Reading a Nanobody Interface on an SmpA/OmlA-Domain Lipoprotein

The target is the lipoprotein SmpA/OmlA domain-containing protein from Cochleicola gelatinilyticus, and the part of it considered here sets a mixed chemical problem. Greasy side chains that would like to be covered lie among acidic ones that would rather meet a positive charge or a hydrogen-bond partner, with small polar residues in between. A binder has to bury the first kind without stranding the second. The binder is a nanobody, a single antibody domain that makes most of its contacts through three loops, CDR1, CDR2 and CDR3, helped here by its framework. Every structure below, and every effect on binding, comes from a structure prediction model, not from a laboratory test.

Target sequence: MFRMKKIPLIYLLFVFLSSCNTTPEDNALSTIEFDSETWKQFDGDTYPFRETMYENILYNDSIRALSKNEIISLLGQPNRTNEDFLYYLIAEKKLGFWVLHTKTLVFKFNDTQKIEWIKIHE

Starting nanobody: QVQLQESGGGLVQPGGSLRLSCAASGSISSIFYMGWYRQPPGKQREWVATILDTGRPLYADSVKGRFAISRDNAKNTVYLQMNDLKPEDTAVYYCNALSFTGTSWGQGTQVTVSS

In silico complex, binder last:
């Protein structure tokens, strides 16, 4: 839940009136705020917290304005990179040694090092 | 954690100017960026401007050329200079900070642009 919607009576009243037009789902996929240290944690096999955080990256306009190097500074080294792409592994599903499914956060950069798009690849 | 306190909002006529301030305290050494979002009446919150710990400013297209974000490292304060204000700039303005240990939001300050 957004703290800002509980700010001073004037702002709270204003937000309250506008909520007649908005009924956001509080039980969406991820409600955990982004945390760079937690994002980077690796247990020797997986990144246990990335699935709880990637939506806060995907939909964050401030992050979308960052350059390639600034993304790397924030998220750490990508798991894979090609030319104008950064790939961050979110999750894997395995059966023994076989990787059955992967979920990857993908950044595409244009010729001026600005983000062209961010997508989930599964 | 990081605590944020906004100030500087108010009532101003179209074409006028205001400067918003956001003072940061707490675990401020880990801040990656600070910035401003706004929520216009009856609308969703929208990004306005961000300043990185490197000092690099970033702006939404709707405010480029009219707004300027800056920081004073000695005071741990970020400023939003808002010039040539228009009625559509009316909103509650929220300061935010992204640190390596999480995101923090201020309580907001009202800006009203009306003749």
């Amino acid at each position: 839940m957004f703290r800002m919607k509980k700010i001073p009576l004037i702002y709270l009243l204003f937000v309250f009136l506008s909520s007649c037009n908005t009924t956001p789902e509080d039980n969406a996929l991820s409600t955990i705020e982004f945390d760079s240290e937690t994002w980077k944690q690796f247990d020797g096999d997986t990144y246990p917290f990335r699935e709880t955080m990637y939506e806060n990256i995907l939909y964050n306009d401030s992050i979308r304005a960052l350059s390639k190097n600034e993304i790397i500074s924030l998220l750490g080294q990508p798991n894979r990179t090609n030319e104008d792409f950064l790939y961050y592994l979110i999750a894997e599903k395995k059966l023994g040694f076989w990787v059955l499914h992967t979920k990857t956060l993908v950044f595409k950069f244009n010729d001026t090092q600005k983000i062209e798009w961010i997508k989930i690849h599964e | 954690q990081v605590q944020l306190q906004e100030s500087g909002g108010g009532l101003v006529q179209p074409g006028g100017s205001l400067r918003l301030s956001c003072a940061a305290s707490g675990s401020i050494s880990s801040i990656f960026y600070m910035g401003w979002y706004r929520q216009p009446p009856g609308k969703q919150r929208e990004w306005v401007a961000t300043i990185l710990d490197t000092g690099r400013p970033l702006y939404a297209d709707s405010v480029k050329g009219r707004f300027a974000i800056s920081r004073d490292n000695a005071k741990n304060t970020v400023y939003l200079q808002m010039n040539d204000l228009k009625p559509e700039d009316t909103a509650v303005y929220y300061c935010n900070a992204l640190s390596f240990t999480g995101t923090s939001w201020g309580q907001g300050t009202q800006v009203t642009v009306s003749s």

Residues are numbered sequentially along each chain. On the target, the greasy residues are F34, I63, A65, L66 and L74, and the acidic ones include E33, D35, E37, D61 and E70. In the starting model, binder F32 and Y33 in CDR1 covered L66, S73 and L74 and reached S62 and N60. Framework residues Y37 and W47 held the N60 to A65 stretch. From CDR2, L52 packed on L66 and E70, R56 formed a salt bridge with E70, and L58 packed on A65. From CDR3, L98 packed on F34 and L74, while F100 packed on S36 and paired backbone to backbone with S36 and E37. This design was the first reference.

The first variant carried two CDR3 mutations, T101->Y and T103->K. Together they were expected to hurt binding badly, and the reference stayed. T101 had made only slight contact with target D35, and T103 had packed on target E33. The model gave no reliable placement for the new side chains. A lysine near acidic E33 might look attractive on charge alone, so the old contacts do not explain the drop, nor can it be assigned to either mutation.

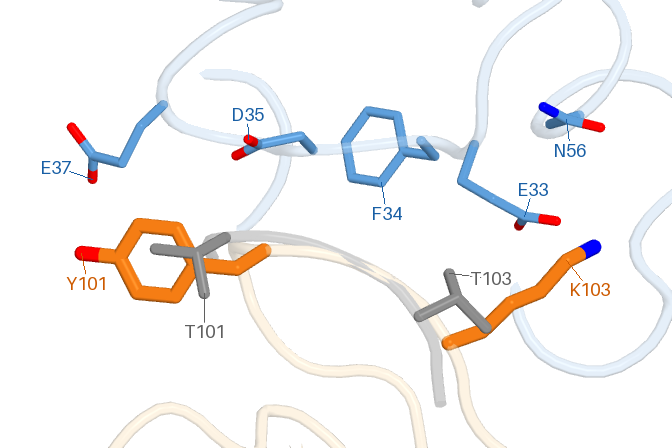
Close-up of binder mutations T101->Y and T103->K, with the old side chains gray, the new ones orange, and target residues E33, F34, D35, E37 and N56 blue. Only one of the repeated predictions is pictured each time, with dashes for its possible hydrogen bonds; the text goes by what most predictions agree on, which may be fewer bonds.

Next came T103->N alone, at the same CDR3 position. It was expected to make almost no difference, and the reference was kept. Threonine's packing on target E33 gave way to light touches on E33 and F34, and the whole pose shifted somewhat. Both side chains are small and polar, which probably explains why the exchange cost so little.

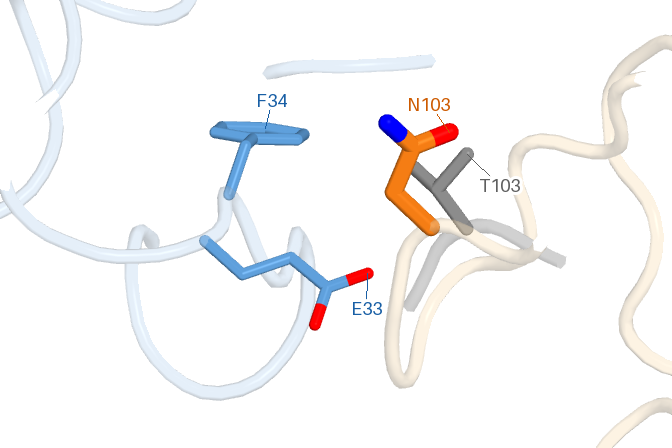
Close-up of binder mutation T103->N beside target residues E33 and F34.

The following variant joined F32->Y in CDR1 with L58->I in CDR2. The pair was expected to hurt strongly, so neither mutation was carried forward. F32 had packed on target L66, S73 and L74, and L58 on target A65; no dependable bound pose emerged to show what replaced those contacts. Tyrosine adds a polar hydroxyl to a ring that had been covering two leucines, which may have been unwelcome, but the share owed to L58->I is unknown.

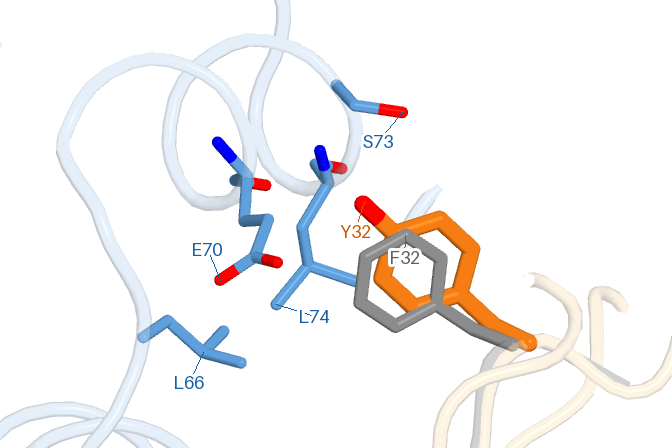
Close-up of binder mutation F32->Y, laid onto the earlier design's pose, with target residues L66, E70, S73 and L74.

In CDR3, F100->Y and G102->I were then made together. This variant was expected to hurt, plainly though less severely than the one before, and the reference remained. F100 had packed on target S36 and shared backbone hydrogen bonds with S36 and E37, while G102 had only grazed F34 and D35. The new interface could not be modelled with confidence. Isoleucine is far bulkier than glycine, so crowding is one possible reason, but the two mutations were not separated.

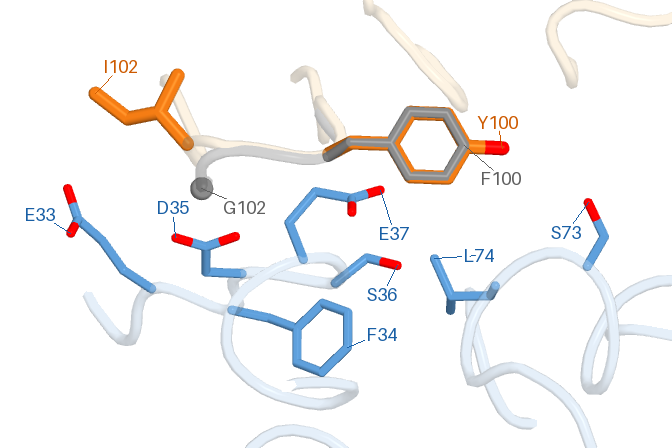
Close-up of binder mutations F100->Y and G102->I with target residues E33, F34, D35, S36, E37, S73 and L74.

Two neighbors in CDR1 changed next: F32->W and Y33->Q. Binding was expected to suffer heavily, and the reference did not change. F32 covered target L66, S73 and L74; Y33 packed on target S62 and hydrogen-bonded to N60. The prediction offered no firm replacement for either set of contacts. Glutamine can still form hydrogen bonds but has no aromatic ring to pack with, a likely part of the loss, while tryptophan's extra size may also have counted.

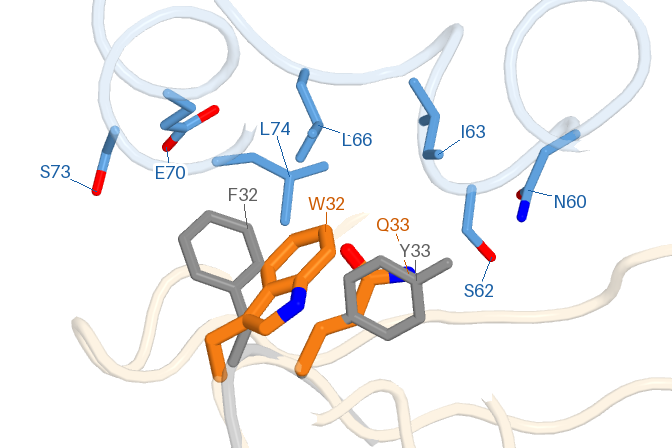
Close-up of binder mutations F32->W and Y33->Q, laid onto the earlier design's pose, with target residues N60, S62, I63, L66, E70, S73 and L74.

A single CDR2 mutation followed, L58->V. It was expected to help, and the variant became the new reference. V58 still packed on target A65, as L58 had. The pose moved: F32 now also packed on E70, while the side chains of Y37 and R56 gained hydrogen bonds to the backbone of S62 and A65. Y33 lost its hydrogen bond to N60. Valine is smaller than leucine yet just as greasy, so it may have kept the contact with A65 while letting neighboring residues settle better.

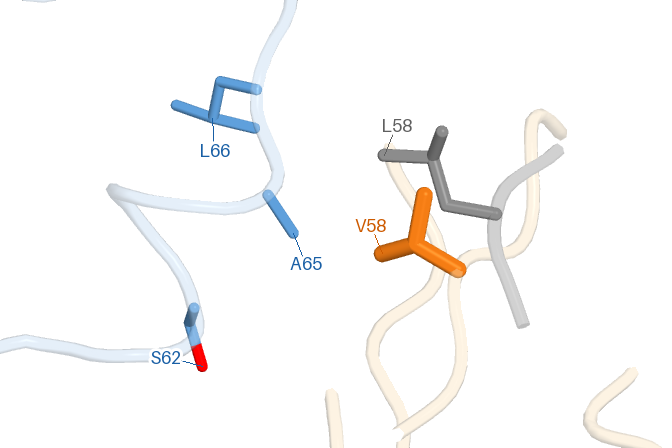
Close-up of binder mutation L58->V with target residues S62, A65 and L66.

With V58 in place, T103->N was made again in CDR3. Once more, predicted binding hardly moved, and the reference was retained without it. T103 now lightly touched target I32, E33 and F34; N103 touched only E33 and F34. Swapping one small polar side chain for another at a lightly used position again seemed to matter little.

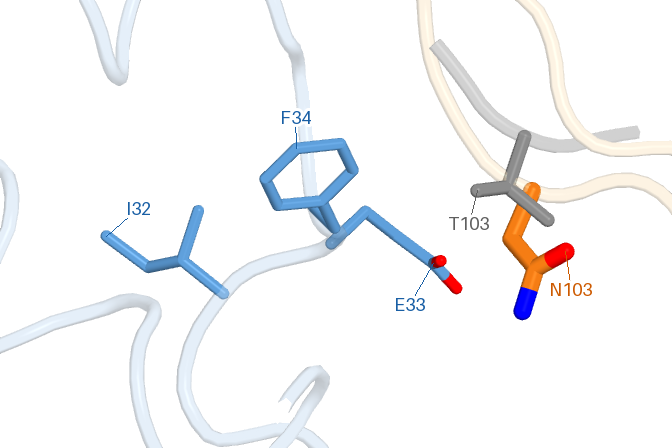
Close-up of binder mutation T103->N with target residues I32, E33 and F34.

Another CDR3 pair was L98->I with T101->Q. It was expected to be much worse than the reference, which therefore stood. L98 had packed on target F34 and L74, and T101 had lightly touched D35 and E37. The model could not place the altered loop reliably. Isoleucine is as greasy as leucine, so loss of greasiness at 98 cannot be the explanation; the old contacts leave the cause open.

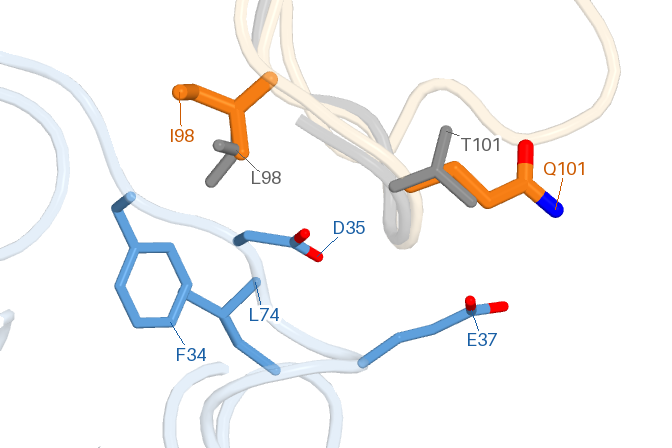
Close-up of binder mutations L98->I and T101->Q, laid onto the earlier design's pose, with target residues F34, D35, E37 and L74.

The next variant combined F32->E in CDR1 with V58->I in CDR2. A large loss of binding was expected, and both mutations were dropped. F32 had packed on target L66, E70, S73 and L74, and V58 on A65, but no trustworthy new contacts were predicted. Glutamate would put a negative charge near leucines and near the like-charged E70, a plausible source of trouble, though V58->I may have contributed.

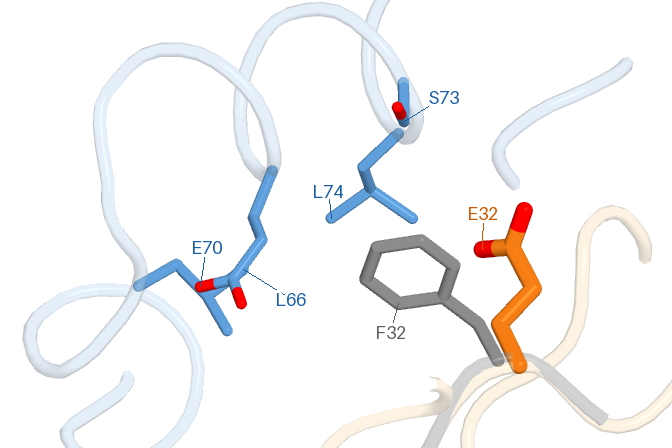
Close-up of binder mutation F32->E, laid onto the earlier design's pose, with target residues L66, E70, S73 and L74.

Two arginines then entered CDR3 together, L98->R and F100->R. They were expected to hurt severely, leaving the reference as it was. L98 had packed on target F34 and L74; F100 had packed on S36 and L74 and paired its backbone with that of E37. The modelled complex was too uncertain to show where the arginines went. A charged side chain is a poor substitute for leucine against F34 and L74, which may be part of the reason.

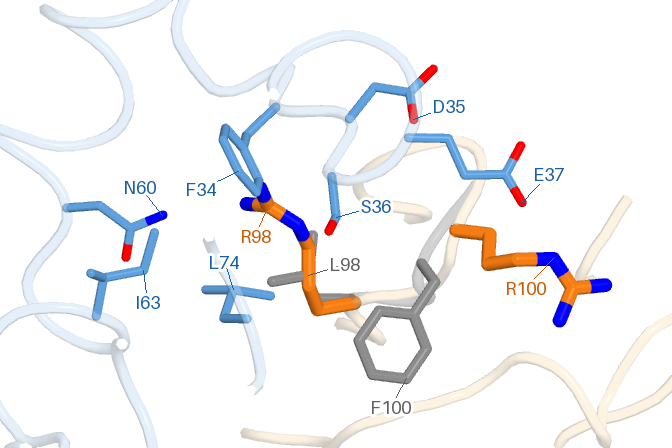
Close-up of binder mutations L98->R and F100->R, laid onto the earlier design's pose, with target residues F34, D35, S36, E37, N60, I63 and L74.

F32->N in CDR1 and F100->N in CDR3 made up the next variant. Again the expected effect was strongly harmful, and the reference held. The two phenylalanines had covered L66, E70, S73 and L74 from one loop and S36 and L74 from the other. No credible pose was found for the asparagines. Both are smaller and polar, so the likeliest reason is lost greasy cover, without saying which position cost more.

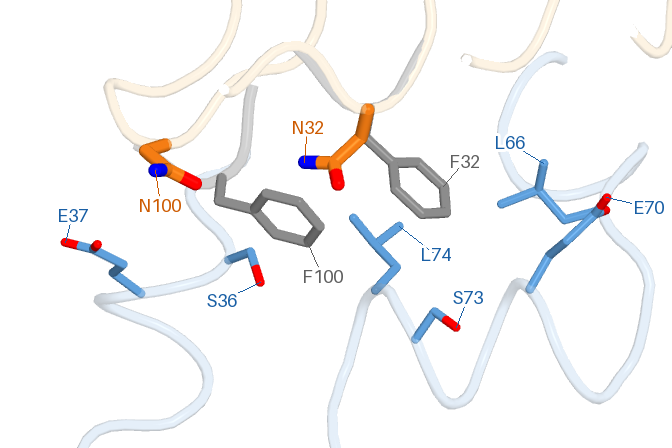
Close-up of binder mutations F32->N and F100->N, laid onto the earlier design's pose, with target residues S36, E37, L66, E70, S73 and L74.

F100->R came next in CDR3, this time beside T103->N. Predicted binding stayed about level, so the reference was not replaced. R100 gave up the packing on target S36 and L74 and the backbone pairing with E37, but packed on E37 instead. N103 formed a hydrogen bond to target E33. Arginine's positive charge suits acidic E37, which may have helped offset the lost contacts.

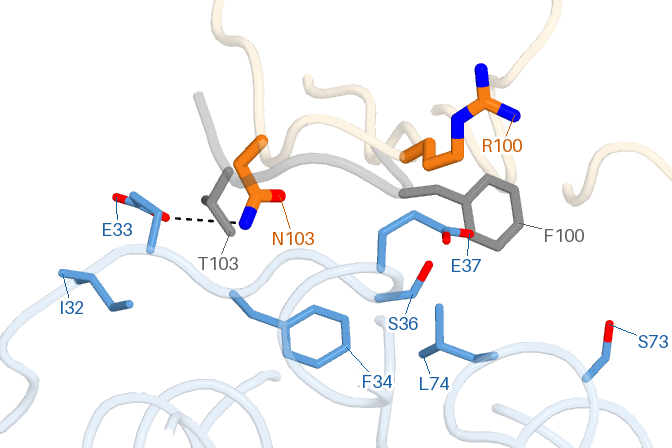
Close-up of binder mutations F100->R and T103->N with target residues I32, E33, F34, S36, E37, S73 and L74.

L98->V was tested alone in CDR3. This one mutation was expected to hurt greatly, and the reference kept L98. Where leucine had packed on target F34 and L74, valine only grazed F34. Elsewhere, F32 lost its packing on L66, and Y37 lost its hydrogen bond to the backbone of S62. Valine is shorter than leucine, so it probably filled this part of the interface too poorly.

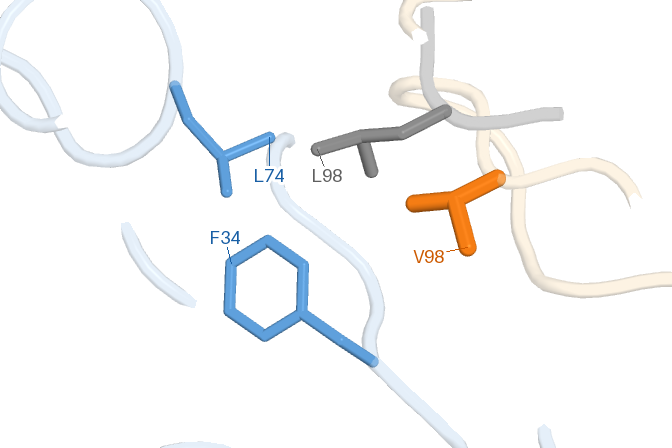
Close-up of binder mutation L98->V with target residues F34 and L74.

The next variant paired I28->T in CDR1 with L98->M in CDR3. It was expected to help, and both mutations passed into a new reference. I28 had no steady contact with the target, and neither did T28. M98 kept the packing on target F34 but not on L74, and F32 no longer packed on L66. Methionine is long and greasy, which may be why F34 stayed covered. The contacts listed shrank overall, however, so they do not explain the gain, and the two mutations were never separated.

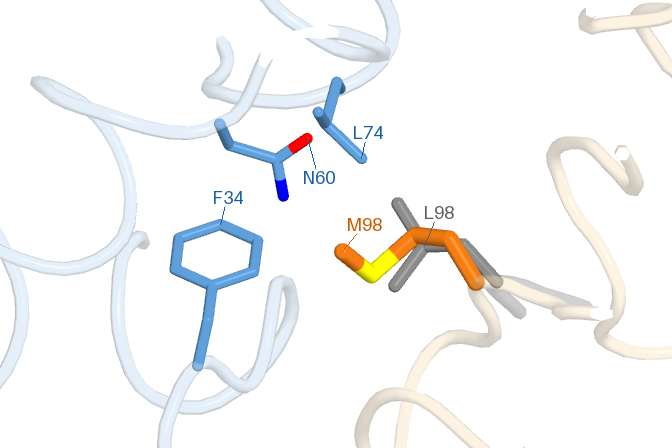
Close-up of binder mutation L98->M with target residues F34, N60 and L74.

G102->D and T103->N followed, side by side in CDR3. Together they were expected to improve binding, and this variant became the reference. D102 lightly touched target D35, where G102 had touched F34 and D35; N103, like T103, brushed F34. Y33 gained packing on I63. Two acids close together would not normally attract, so the direct contacts do not account for the gain. T103->N had been neutral alone in earlier references, which hints at D102, but G102->D was not tested by itself.

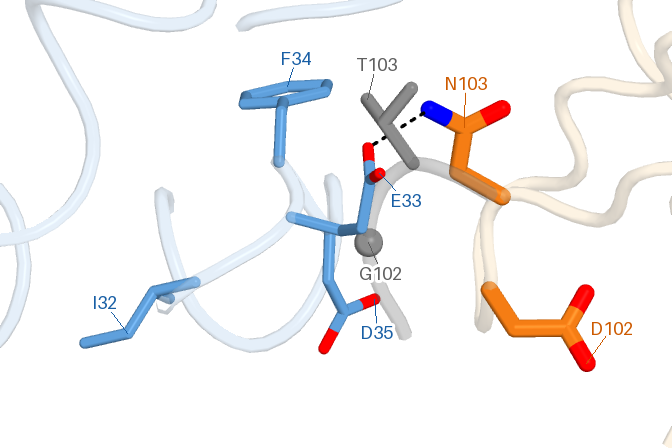
Close-up of binder mutations G102->D and T103->N with target residues I32, E33, F34 and D35.

The next pair was Y33->F in CDR1 and F100->R in CDR3. Binding was expected to drop sharply, and neither was adopted. F33 still packed on target S62 and I63 but lost L66. R100 packed on E37 and kept backbone pairing with S36 and E37. Around them, F32 lost E70, Y37 lost its hydrogen bond to N60, and W47 lost S62. These wider losses fit the prediction, but cannot be assigned to one mutation.

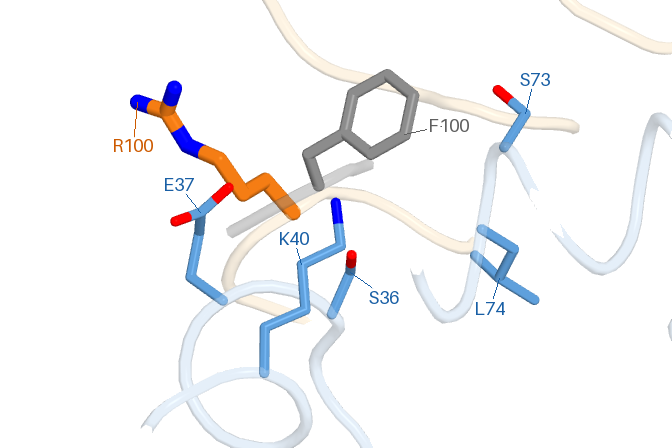
Close-up of binder mutation F100->R with target residues S36, E37, K40, S73 and L74.

Y33->L in CDR1 was then combined with V58->Y in CDR2. The predicted effect was a heavy loss, and the reference survived. Y33 had packed on target S62, I63 and L66, and V58 on A65; the bound arrangement of their replacements remained unresolved. Tyrosine is much larger than valine and may have been too big beside A65, while leucine gave up the aromatic ring at 33.

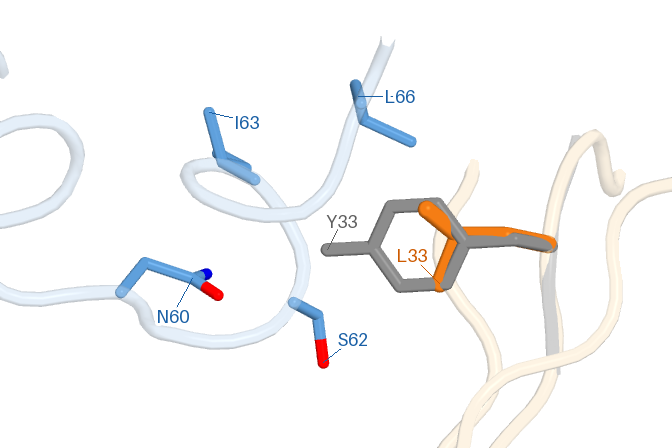
Close-up of binder mutation Y33->L, laid onto the earlier design's pose, with target residues N60, S62, I63 and L66.

Finally, F32->L in CDR1 was joined by T101->S in CDR3. The two were expected to hurt badly, so the reference was unchanged. F32 had packed on target E70, S73 and L74, and T101 on E37, but the new contacts could not be predicted confidently. Leucine is greasy but not aromatic, so losing the ring may have mattered; the part played by T101->S is unclear.

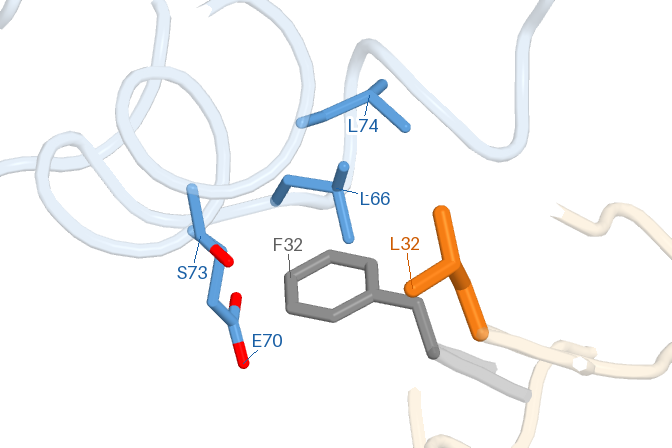
Close-up of binder mutation F32->L with target residues L66, E70, S73 and L74.

The best design overall was therefore the reference carrying I28->T, L58->V, L98->M, G102->D and T103->N. It was expected to bind far better than the starting nanobody, and its interface was predicted with confidence.

Final nanobody: QVQLQESGGGLVQPGGSLRLSCAASGSTSSIFYMGWYRQPPGKQREWVATILDTGRPVYADSVKGRFAISRDNAKNTVYLQMNDLKPEDTAVYYCNAMSFTDNSWGQGTQVTVSS

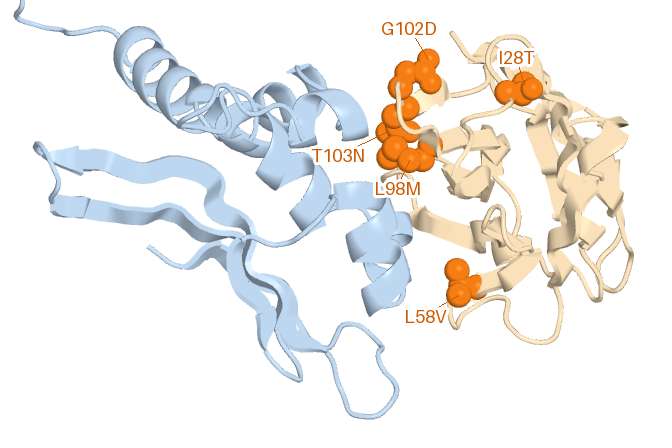
The whole final complex, with the target pale blue, the binder pale orange, and the side chains that differ from the start shown as orange spheres.

What this target wants, as far as the predictions show, is a greasy, aromatic core with polar support around it. They favor phenylalanine at binder position 32, against E70, S73 and L74: tyrosine, tryptophan, glutamate, asparagine and leucine all went with large losses, though always beside another mutation. They also favor tyrosine at 33, over S62, I63 and L66, with the same reservation. At 98, a side chain that stays packed on F34 is preferred: methionine came with a gain, while valine alone was costly. At 58, a small greasy residue suits A65, and valine has the clearest support.

Y37, W47, T50, L52 and R56 were never changed, but their contacts with N60, D61, S62, A65, L66 and E70 make them sensible to keep, especially the salt bridge from R56 to E70. Position 100 is less settled: phenylalanine is the safer choice, yet arginine near E37 was neutral in one pairing. Threonine at 101 is best left alone, since each replacement came with a large loss, never in isolation. Asparagine is tolerated at 103, and aspartate at 102 looks promising beside it. The predictions advise against shortening the side chain at 98, placing a negative charge at 32 near E70, and trading away the CDR1 aromatics.